# Recognizing a charged, loop-rich site on a toxin

An antibody that covers charged side chains and exposed backbone must make up for the water it displaces. The site considered here, on a toxin from unclassified Elusimicrobiota, poses that problem: its loops and strands mix acidic and basic groups with aromatic and aliphatic surfaces. Every structure and outcome below is a prediction, and none rests on a binding measurement.

Target sequence, possibly a single domain: MAASRKQVQNFLTNFKKAAQQELSVIPRKINLEFLTQHGLTPKERKEVILGLTVKDYFKGPEGDERAPGPQDIWFFGVEYQYLEIYIKLQLVEEKEESTGTAIKHAKCISFHQAQWPMRYPYEGE

Starting antibody Fv: VH: QVQLQESGAEVMKPGASVKISCKATGYTITSYEMEWMKQRPGGGLEYIGEIDPRSGSTYYNEKFKGKATFTADTSSNTAYMQLSSLTSEDSAVYYCARKSEIEMYWGQGTTLTVSS VL: DIELTQSPATLSVTPGDSVSLSCRASQSINNRLHWYQQKSHEPPRLLIKYASTLESGIPSRFSGSGSGTDFTLSINSVETEDFGMYFCGQAKSYPLTFGGGTKLEIK

Structure prediction before any mutation:
């Protein structure tokens, strides 16, 4: 399911707002090794993610077929230092236990070299 | 646990059309693109193209435009490739494959023989 | 389209020999080259990704090197299970393209 340009921009705006407070990166082996292998820092990773635009969108949102829930995953790609980076993002809503208010958490599920080329529907804008 | 089951071998006459199926189990096809590949006897792989079963969006290698058509049926969890106007050049093994972030799962291949 | 040229077409070796297979791209693909093994009547199996990164579960006797246009797959001390076809494939741009293959066969 391809999102409209407006939907992609809305996601990025909301995701970046949450990510500036705190960006949680899933500690998958591929994510960790990518940084070490290419000499990238977590700060650089965050800066790349915060710099994403609609032109970097490649697909999503997609449901998580392996787990129940309305949490959608968004997919981006960006060229950084001659690497095409595969980026998988999720904005997760959770209730703060102490206040009961809804809080949105920015999660990065994937940040590593793309194994395959990606097609960007909005690149020519 | 992910498995792609392709339809069985086909023997076709020149000029006919054939539709090869690729049934997925262990996942829902709307979650990943489906790739299609051709391999002639003793030859290397040729990339035909891909379909995003969620949106219906397709990409075709220019070499196969007009030859191949991709569809997907989400209710049966099955992707399809139709080959039209068959010639002996279309005789090959055809693979479907699911492309994911870190893996590719291949079907077992469908042998197509086009002869008079 | 990016053309990949593999050589040699056939390598005849005895188990225990070490071999190198070549793949040359028609233009720079940086490190976006993958190596595959294919045995008779089977789909391809990924061995090496990004020119030099060994895929999980692949024996360490396999290694890859190269960048840009010239790439090499090496097998140190070939085992009987290694005989079959080897292909390189590029993942820099669409359409994906593959080499014609190198057949590794028992002498």
């Amino acid at each position: 399911m391809a999102a409209s340009r407006k939907q992609v921009q809305n996601f990025l705006t909301n995701f970046k707002k949450a990510a500036q407070q705190e960006l949680s990166v899933i500690p998958r082996k591929i994510n960790l090794e990518f940084l070490t292998q290419h000499g990238l820092t977590p700060k650089e990773r965050k800066e790349v993610i915060l710099g994403l635009t609609v032109k970097d969108y490649f697909k999503g949102p997609e449901g998580d077929e392996r787990a129940p829930g309305p949490q959608d995953i968004w997919f981006f790609g960006v060229e950084y230092q001659y690497l095409e980076i595969y980026i998988k993002l999720q904005l997760v809503e959770e209730k703060e236990e102490s206040t009961g208010t809804a809080i949105k958490h920015a999660k990065c599920i994937s940040f590593h070299q793309a194994q395959w080329p990606m097609r960007y529907p909005y690149e020519g804008e | 646990q992910v498995q792609l089951q392709e339809s069985g071998a086909e023997v076709m006459k020149p000029g006919a059309s054939v539709k090869i199926s690729c049934k997925a189990t262990g996942y829902t096809i709307t979650s990943y693109e489906m790739e299609w590949m051709k391999q002639r006897p003793g030859g290397g792989l040729e990339y035909i193209g891909e379909i995003d079963p969620r949106s219906g969006s397709t990409y075709y290698n220019e070499k196969f435009k007009g030859k191949a058509t991709f569809t997907a049926d989400t209710s049966s969890n099955t992707a399809y490739m139709q080959l039209s106007s068959l010639t002996s050049e279309d005789s090959a093994v055809y693979y479907c494959a699911r492309k994911s972030e870190i893996e590719m799962y291949w079907g077992q291949g469908t042998t197509l023989t086009v002869s008079s | 389209d990016i053309e990949l040229t593999q050589s040699p077409a056939t390598l005849s070796v005895t188990p225990g020999d070490s071999v190198s297979l070549s793949c040359r791209a028609s233009q720079s693909i940086n490190n976006r080259l993958h190596w595959y093994q294919q045995k008779s009547h089977e789909p391809p199996r990924l061995l090496i990704k990004y020119a030099s990164t060994l895929e999980s579960g692949i024996p360490s006797r396999f290694s890859g090197s190269g960048s840009g246009t010239d790439f090499t797959l090496s097998i140190n001390s070939v085992e009987t299970e290694d005989f079959g076809m080897y292909f390189c494939g590029q993942a820099k741009s669409y359409p994906l393209t593959f080499g014609g293959g190198t057949k590794l066969e028992i002498k």

Antibody residues carry the label HC (heavy chain) or LC (light chain) and are numbered sequentially along each chain; unlabelled residues belong to the target. Each step mutates the baseline, the best design so far, and is compared with it.

## Step 1: HC Asp33 and HC Met102

With aspartate in place of HC Glu33 and methionine in place of HC Ile102, predicted affinity holds steady. The shorter acid in CDR-H1 still grazes Lys59 but no longer reaches Phe58. In CDR-H3, methionine rests against Ile30, where isoleucine only brushed Ile30 and Gln115. The pair offers no net advantage and is not kept.

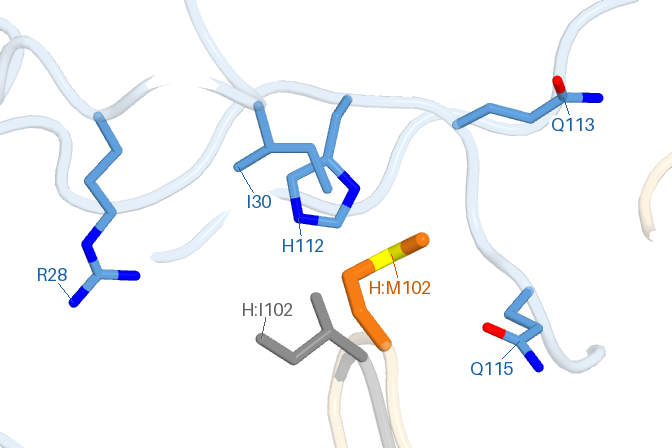
Methionine in place of HC Ile102 near Arg28, Ile30 and His112, with the old side chain gray, the new one orange and target residues blue. Only one of the repeated predictions is pictured each time, with dashes for its possible hydrogen bonds; a bond that most other predictions lack is treated as absent in the text.

## Step 2: HC Glu55 and HC Ser101

Glutamate in place of HC Ser55, together with serine in place of HC Glu101, makes predicted affinity fall sharply. No reliable binding arrangement emerges. HC Ser55 only skims Met1, but HC Glu101 forms salt bridges with Arg28 and Lys88, hydrogen-bonds to Ser110 and His112, and lies against Tyr86. Losing that network is the likelier cause, though neither mutation is tested alone.

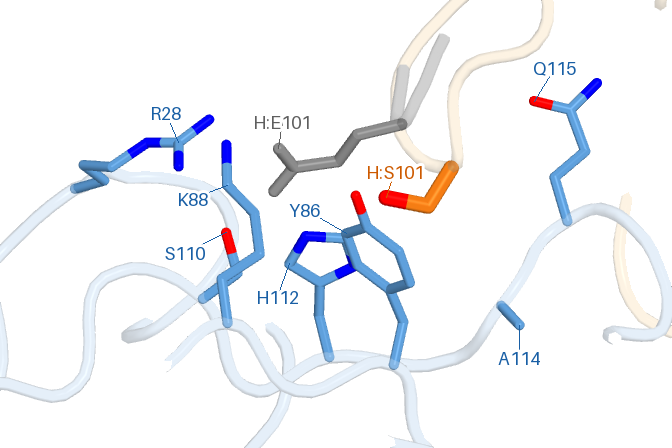
Serine in place of HC Glu101, with Arg28, Tyr86, Lys88, Ser110 and His112.

## Step 3: HC Gly31

Glycine in place of HC Ser31 leaves predicted affinity essentially unchanged. This CDR-H1 position gives up its hydrogen bond to Glu65, while HC Tyr27 settles against Glu65 and HC Ile102 against Ile30. The bond may be worth little, or the new contacts may offset its loss. Serine stays.

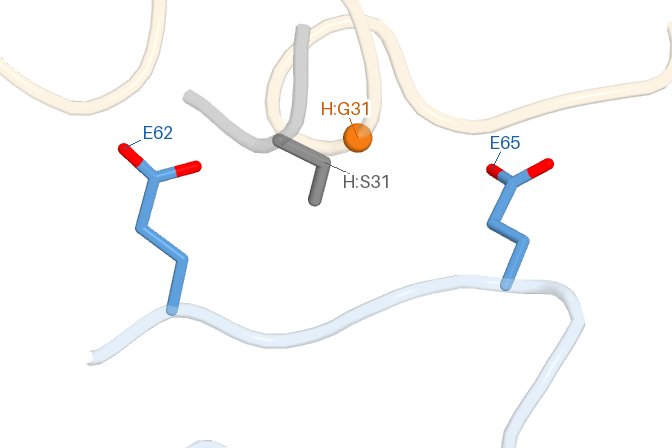
Glycine in place of HC Ser31, near Glu62 and Glu65.

## Step 4: LC Asp31

With aspartate in place of LC Asn31, predicted affinity is about the same. Both CDR-L1 side chains hydrogen-bond to Gln113, whose neutral amide can partner either an amide or a carboxylate. HC Ile102 again closes on Ile30, and the baseline stands.

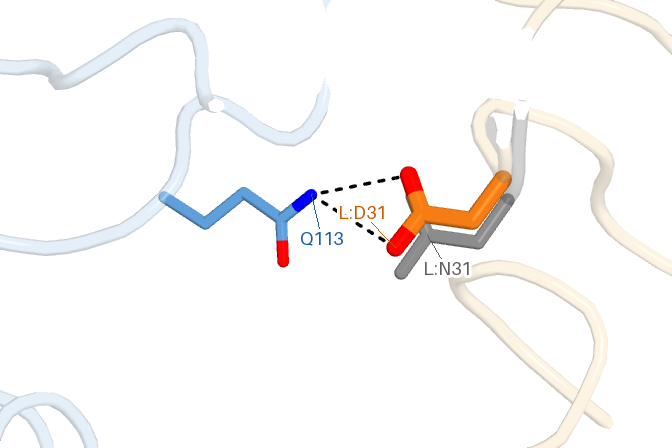
Aspartate in place of LC Asn31, beside Gln113.

## Step 5: HC Phe102 and LC Lys93

Phenylalanine in place of HC Ile102 and lysine in place of LC Ser93 leave predicted affinity level. The ring makes firm contact with Ile30 and His112, while the CDR-L3 lysine, like serine, merely grazes Pro117. Meanwhile HC Glu101 loses its salt bridge to Arg28, possibly cancelling a packing gain. The pair is set aside.

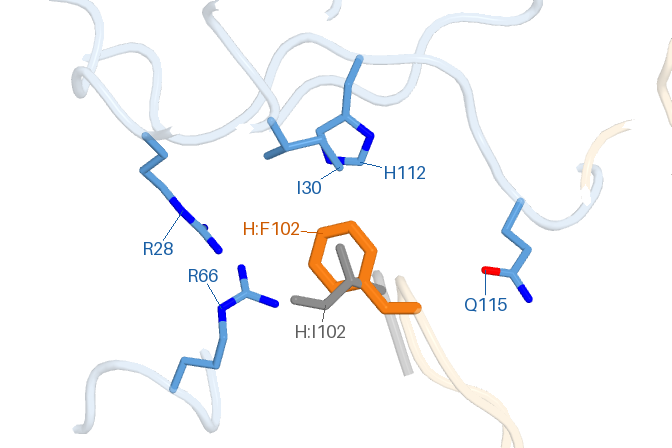
Phenylalanine in place of HC Ile102, with Arg28, Ile30 and His112.

## Step 6: HC Phe102

With phenylalanine in place of HC Ile102 as the only mutation, predicted affinity rises. The ring lies against Arg28, Ile30 and His112, apparently filling a space that isoleucine leaves loose. Elsewhere, HC Glu50 gains packing with Arg119, HC Ser57 hydrogen-bonds to it, and LC Tyr94 meets Met118. This design becomes the baseline, and the comparison suggests that LC Lys93 masked the benefit in step 5.

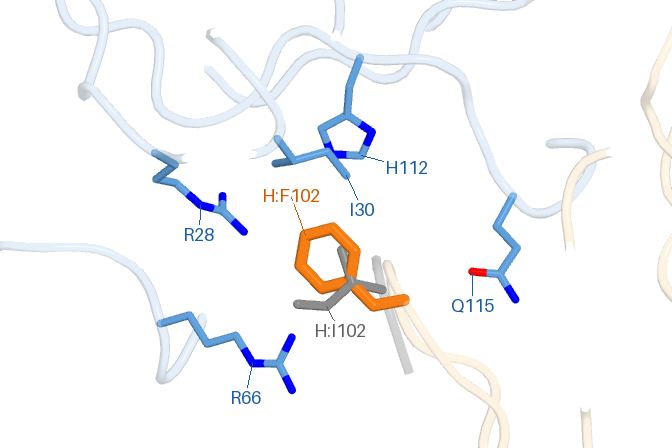
Phenylalanine in place of HC Ile102, among Arg28, Ile30, His112 and Gln115.

## Step 7: HC Trp58 and LC Gln32

Given tryptophan in place of HC Thr58 and glutamine in place of LC Arg32, predicted affinity rises. The CDR-H2 position goes from a marginal contact to a hydrogen bond with Arg119, made through the antibody backbone rather than the indole. In CDR-L1, glutamine trades a salt bridge with Glu84 for a hydrogen bond to Gln113, retaining the bond to the Ala114 backbone. Either mutation could be responsible, and both enter the baseline.

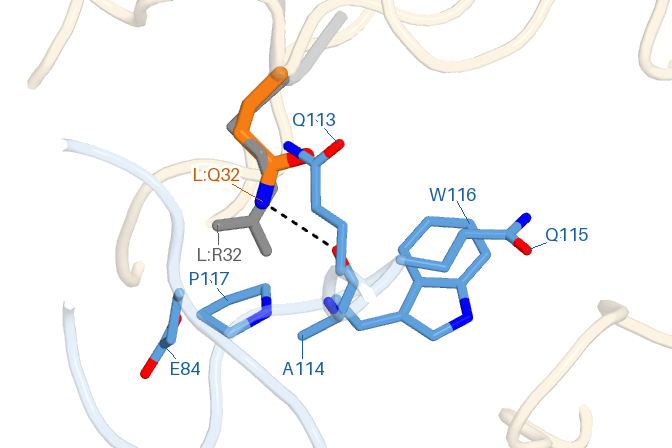
Glutamine in place of LC Arg32, with Glu84, Gln113 and Ala114.

## Step 8: HC Asn52 and HC Leu99

With asparagine in place of HC Asp52 and leucine in place of HC Lys99, predicted affinity falls. Asparagine removes a CDR-H2 negative charge near Glu62, which should ease repulsion, and only brushes Lys59 and Glu62. Leucine, in CDR-H3, lies against Trp116 as lysine does. These contacts do not explain the decline, and the pair is dropped.

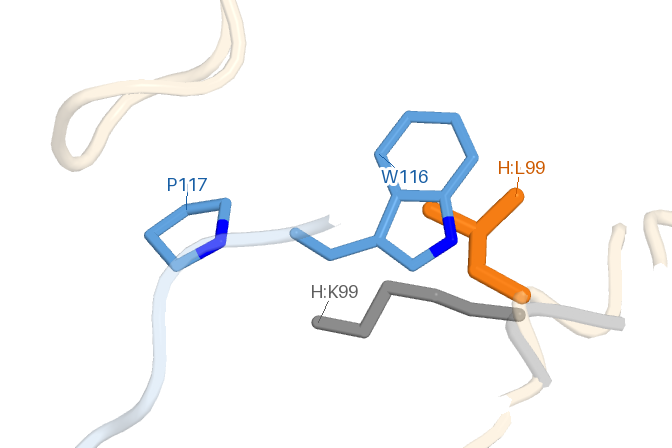
Leucine in place of HC Lys99, near Trp116 and Pro117.

## Step 9: HC Met54 and LC Phe94

Methionine in place of HC Arg54 and phenylalanine in place of LC Tyr94 make predicted affinity fall steeply. Each preserves packing but removes a donor. Methionine still meets Glu62 but loses the hydrogen bond to Gln71; phenylalanine still covers Pro117 through Arg119 but loses the bond to the Pro117 backbone. Several contacts elsewhere also lapse. Shape alone seems insufficient at one or both positions.

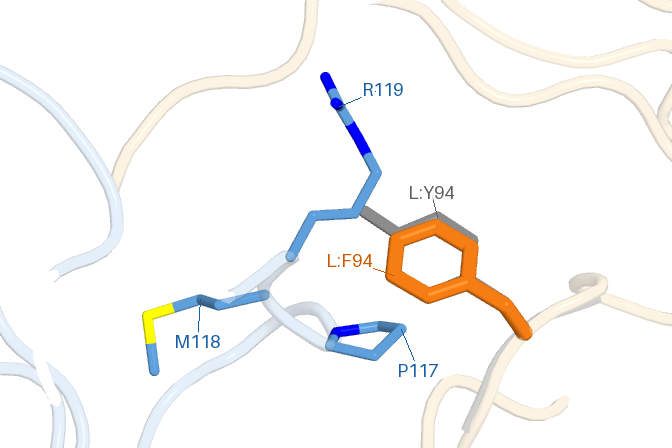
Phenylalanine in place of LC Tyr94, beside Pro117, Met118 and Arg119.

## Step 10: HC Asn52 and LC Tyr30

With asparagine in place of HC Asp52 and tyrosine in place of LC Asn30, predicted affinity rises. The CDR-L1 tyrosine exchanges a hydrogen bond to the Tyr82 backbone for packing against that residue, and HC Asn52 again removes the charge beside Glu62. Both changes plausibly help, even though HC Glu101 now sits near the similarly charged Asp64. Both join the baseline, and suspicion for step 8 shifts toward HC Leu99.

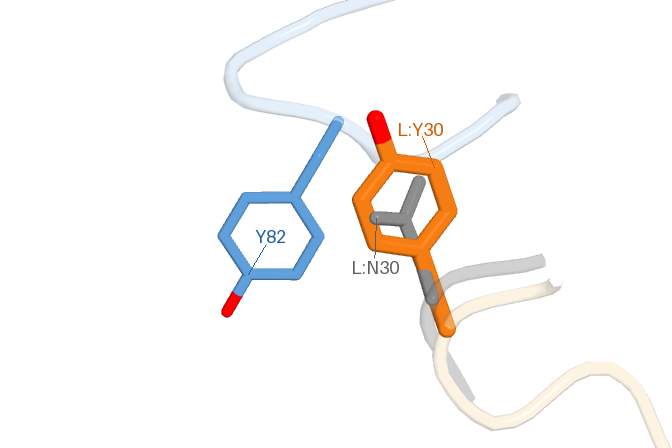
Tyrosine in place of LC Asn30, next to Tyr82.

## Step 11: LC Pro96

Proline in place of LC Leu96 makes predicted affinity fall. The CDR-L3 contact with Pro117 disappears, as do the packing of HC Glu50 and the hydrogen bonds of HC Ser57 and HC Trp58 with Arg119. A new salt bridge from LC Lys92 to Glu79 does not compensate. Proline's short, rigid ring may change how this target loop is seated, and leucine is retained.

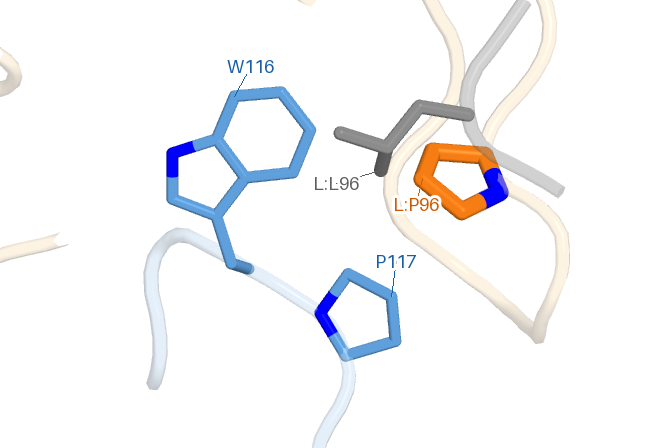
Proline in place of LC Leu96, near Trp116 and Pro117.

## Step 12: HC Ser28 and HC Glu100

With serine in place of HC Thr28 and glutamate in place of HC Ser100, predicted affinity falls. Neither version of the CDR-H1 residue makes lasting contact with the target. The CDR-H3 glutamate keeps the main-chain hydrogen bond to Trp116, and HC Phe102 gains one to Gln115. The contacts leave the loss unexplained, and neither mutation is kept.

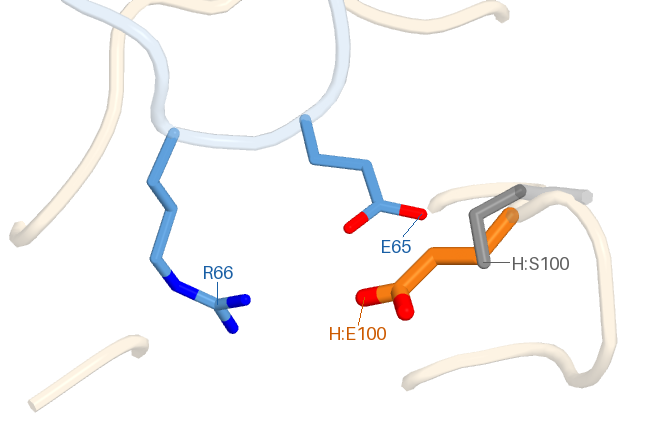
Glutamate in place of HC Ser100, near Glu65 and Arg66.

## Step 13: HC Leu55 and HC Arg100

Leucine in place of HC Ser55 and arginine in place of HC Ser100 make predicted affinity fall a long way. Serine in CDR-H2 now nestles against Met1 and Ala2, whereas leucine meets only Met1. The new arginine keeps its backbone bond to Trp116 but brings positive charge near Arg66. Although LC Leu96 gains contact with Trp116, CDR-H2 loses hydrogen bonds to Gln71 and Arg119. Crowding and repulsion may both contribute.

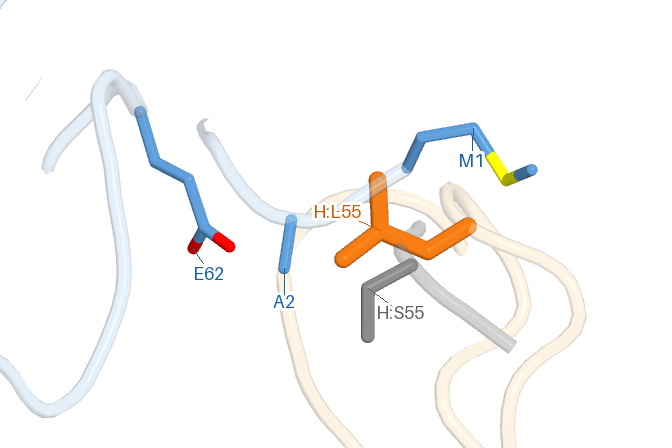
Leucine in place of HC Ser55, with Met1, Ala2 and Glu62.

## Step 14: HC Glu100

With glutamate in place of HC Ser100 on its own, predicted affinity falls. The backbone bond to Trp116 survives, a salt bridge to Arg66 forms, and HC Phe102 bonds to Gln115, but HC Arg54 loses its bond to Gln71. This mutation could therefore account for step 12. Since designs with either charge fare poorly, the position may simply need a small, neutral side chain.

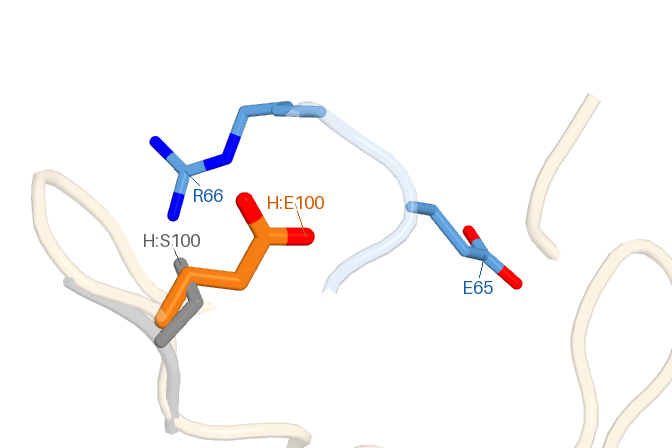
Glutamate in place of HC Ser100, beside Glu65 and Arg66.

## Step 15: HC Leu99 and HC Glu100

When leucine in place of HC Lys99 accompanies glutamate in place of HC Ser100, predicted affinity falls drastically. Both original residues engage Trp116, and the mutant cannot be placed on the target with confidence. The loss exceeds that with glutamate alone, suggesting that lysine supplies something leucine lacks, perhaps charge or reach.

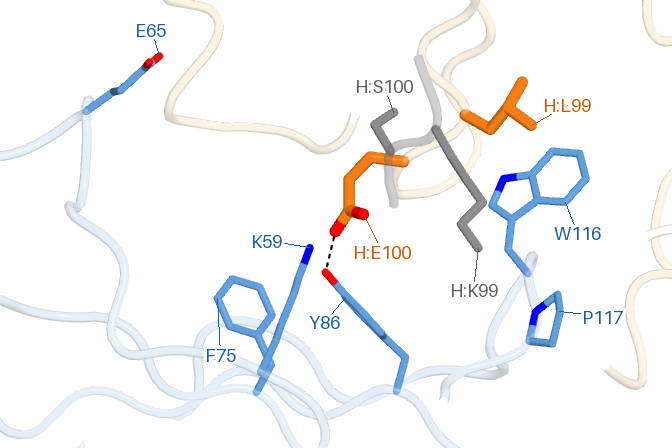
Leucine in place of HC Lys99 and glutamate in place of HC Ser100, with Lys59, Glu65, Trp116 and Pro117.

## Step 16: HC Glu100 and LC Pro96

With glutamate in place of HC Ser100 and proline in place of LC Leu96, predicted affinity falls heavily. Proline this time meets Trp116 and Pro117, and HC Met37 reaches Trp116. However, HC Glu100 loses the backbone bond to Trp116, and contacts with Glu65, Gln71 and Arg119 lapse. Two separately unfavorable mutations appear to compound each other.

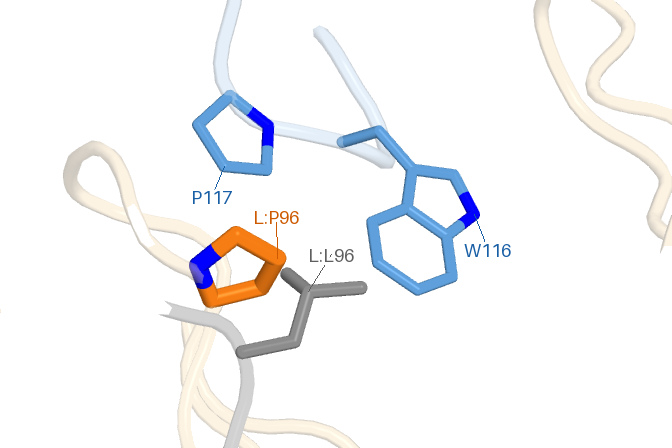
Proline in place of LC Leu96, beside Trp116 and Pro117.

## Step 17: HC Arg99 and LC Val91

Arginine in place of HC Lys99 and valine in place of LC Ala91 make predicted affinity fall. Both larger side chains still lie against Trp116, from CDR-H3 and CDR-L3 respectively, but LC Gln32 loses its bond to the Ala114 backbone. The space around the indole may not tolerate added bulk, though the two effects cannot be separated.

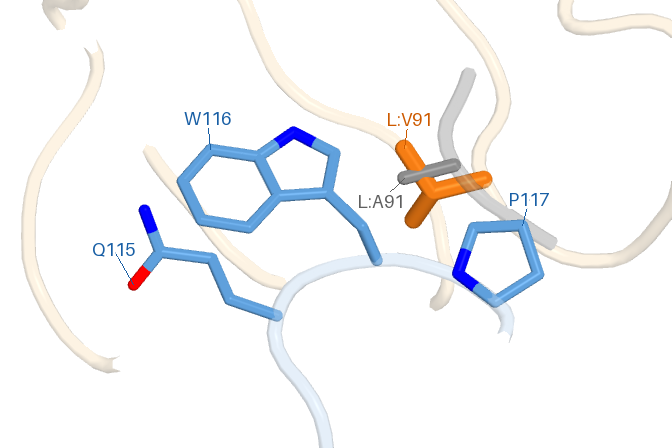
Valine in place of LC Ala91, with Gln115, Trp116 and Pro117.

## What the target asks of a binder

The best design is the baseline from step 10, carrying HC Asn52, HC Trp58, HC Phe102, LC Tyr30 and LC Gln32. Its predicted affinity is far above that of the start, and its interface is modelled with confidence.

Final sequences: VH: QVQLQESGAEVMKPGASVKISCKATGYTITSYEMEWMKQRPGGGLEYIGEINPRSGSWYYNEKFKGKATFTADTSSNTAYMQLSSLTSEDSAVYYCARKSEFEMYWGQGTTLTVSS VL: DIELTQSPATLSVTPGDSVSLSCRASQSIYNQLHWYQQKSHEPPRLLIKYASTLESGIPSRFSGSGSGTDFTLSINSVETEDFGMYFCGQAKSYPLTFGGGTKLEIK

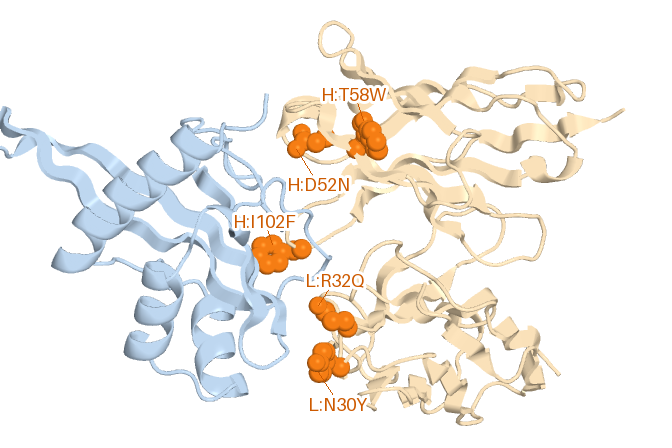
The final complex, with the target pale blue, the antibody pale orange and side chains that differ from the start as orange spheres.

The predictions favor a close fit around the loop from Gln113 to Arg119. HC Lys99, HC Met104 and LC Ala91 surround Trp116, and LC Leu96 supports Pro117. LC Gln32, LC His34, LC Tyr50 and LC Tyr94 hydrogen-bond to the loop's backbone, while HC Glu50, HC Ser57, HC Trp58 and HC Tyr59 hold Arg119.

Beside that loop, they favor an acid at HC 101 for Arg28 and Lys88, and an aromatic ring at HC 102 against Ile30 and His112. Support is weaker, coming from paired mutations, for an aromatic at LC 30, a neutral residue at HC 52, a donor at HC 54 and a small side chain at HC 55.

They weigh against proline at LC 96, large charged residues at HC 100, replacing HC Lys99, and stripping donors from side chains that already pack well. At this site, a new salt bridge does not ensure higher predicted affinity, particularly when established contacts give way.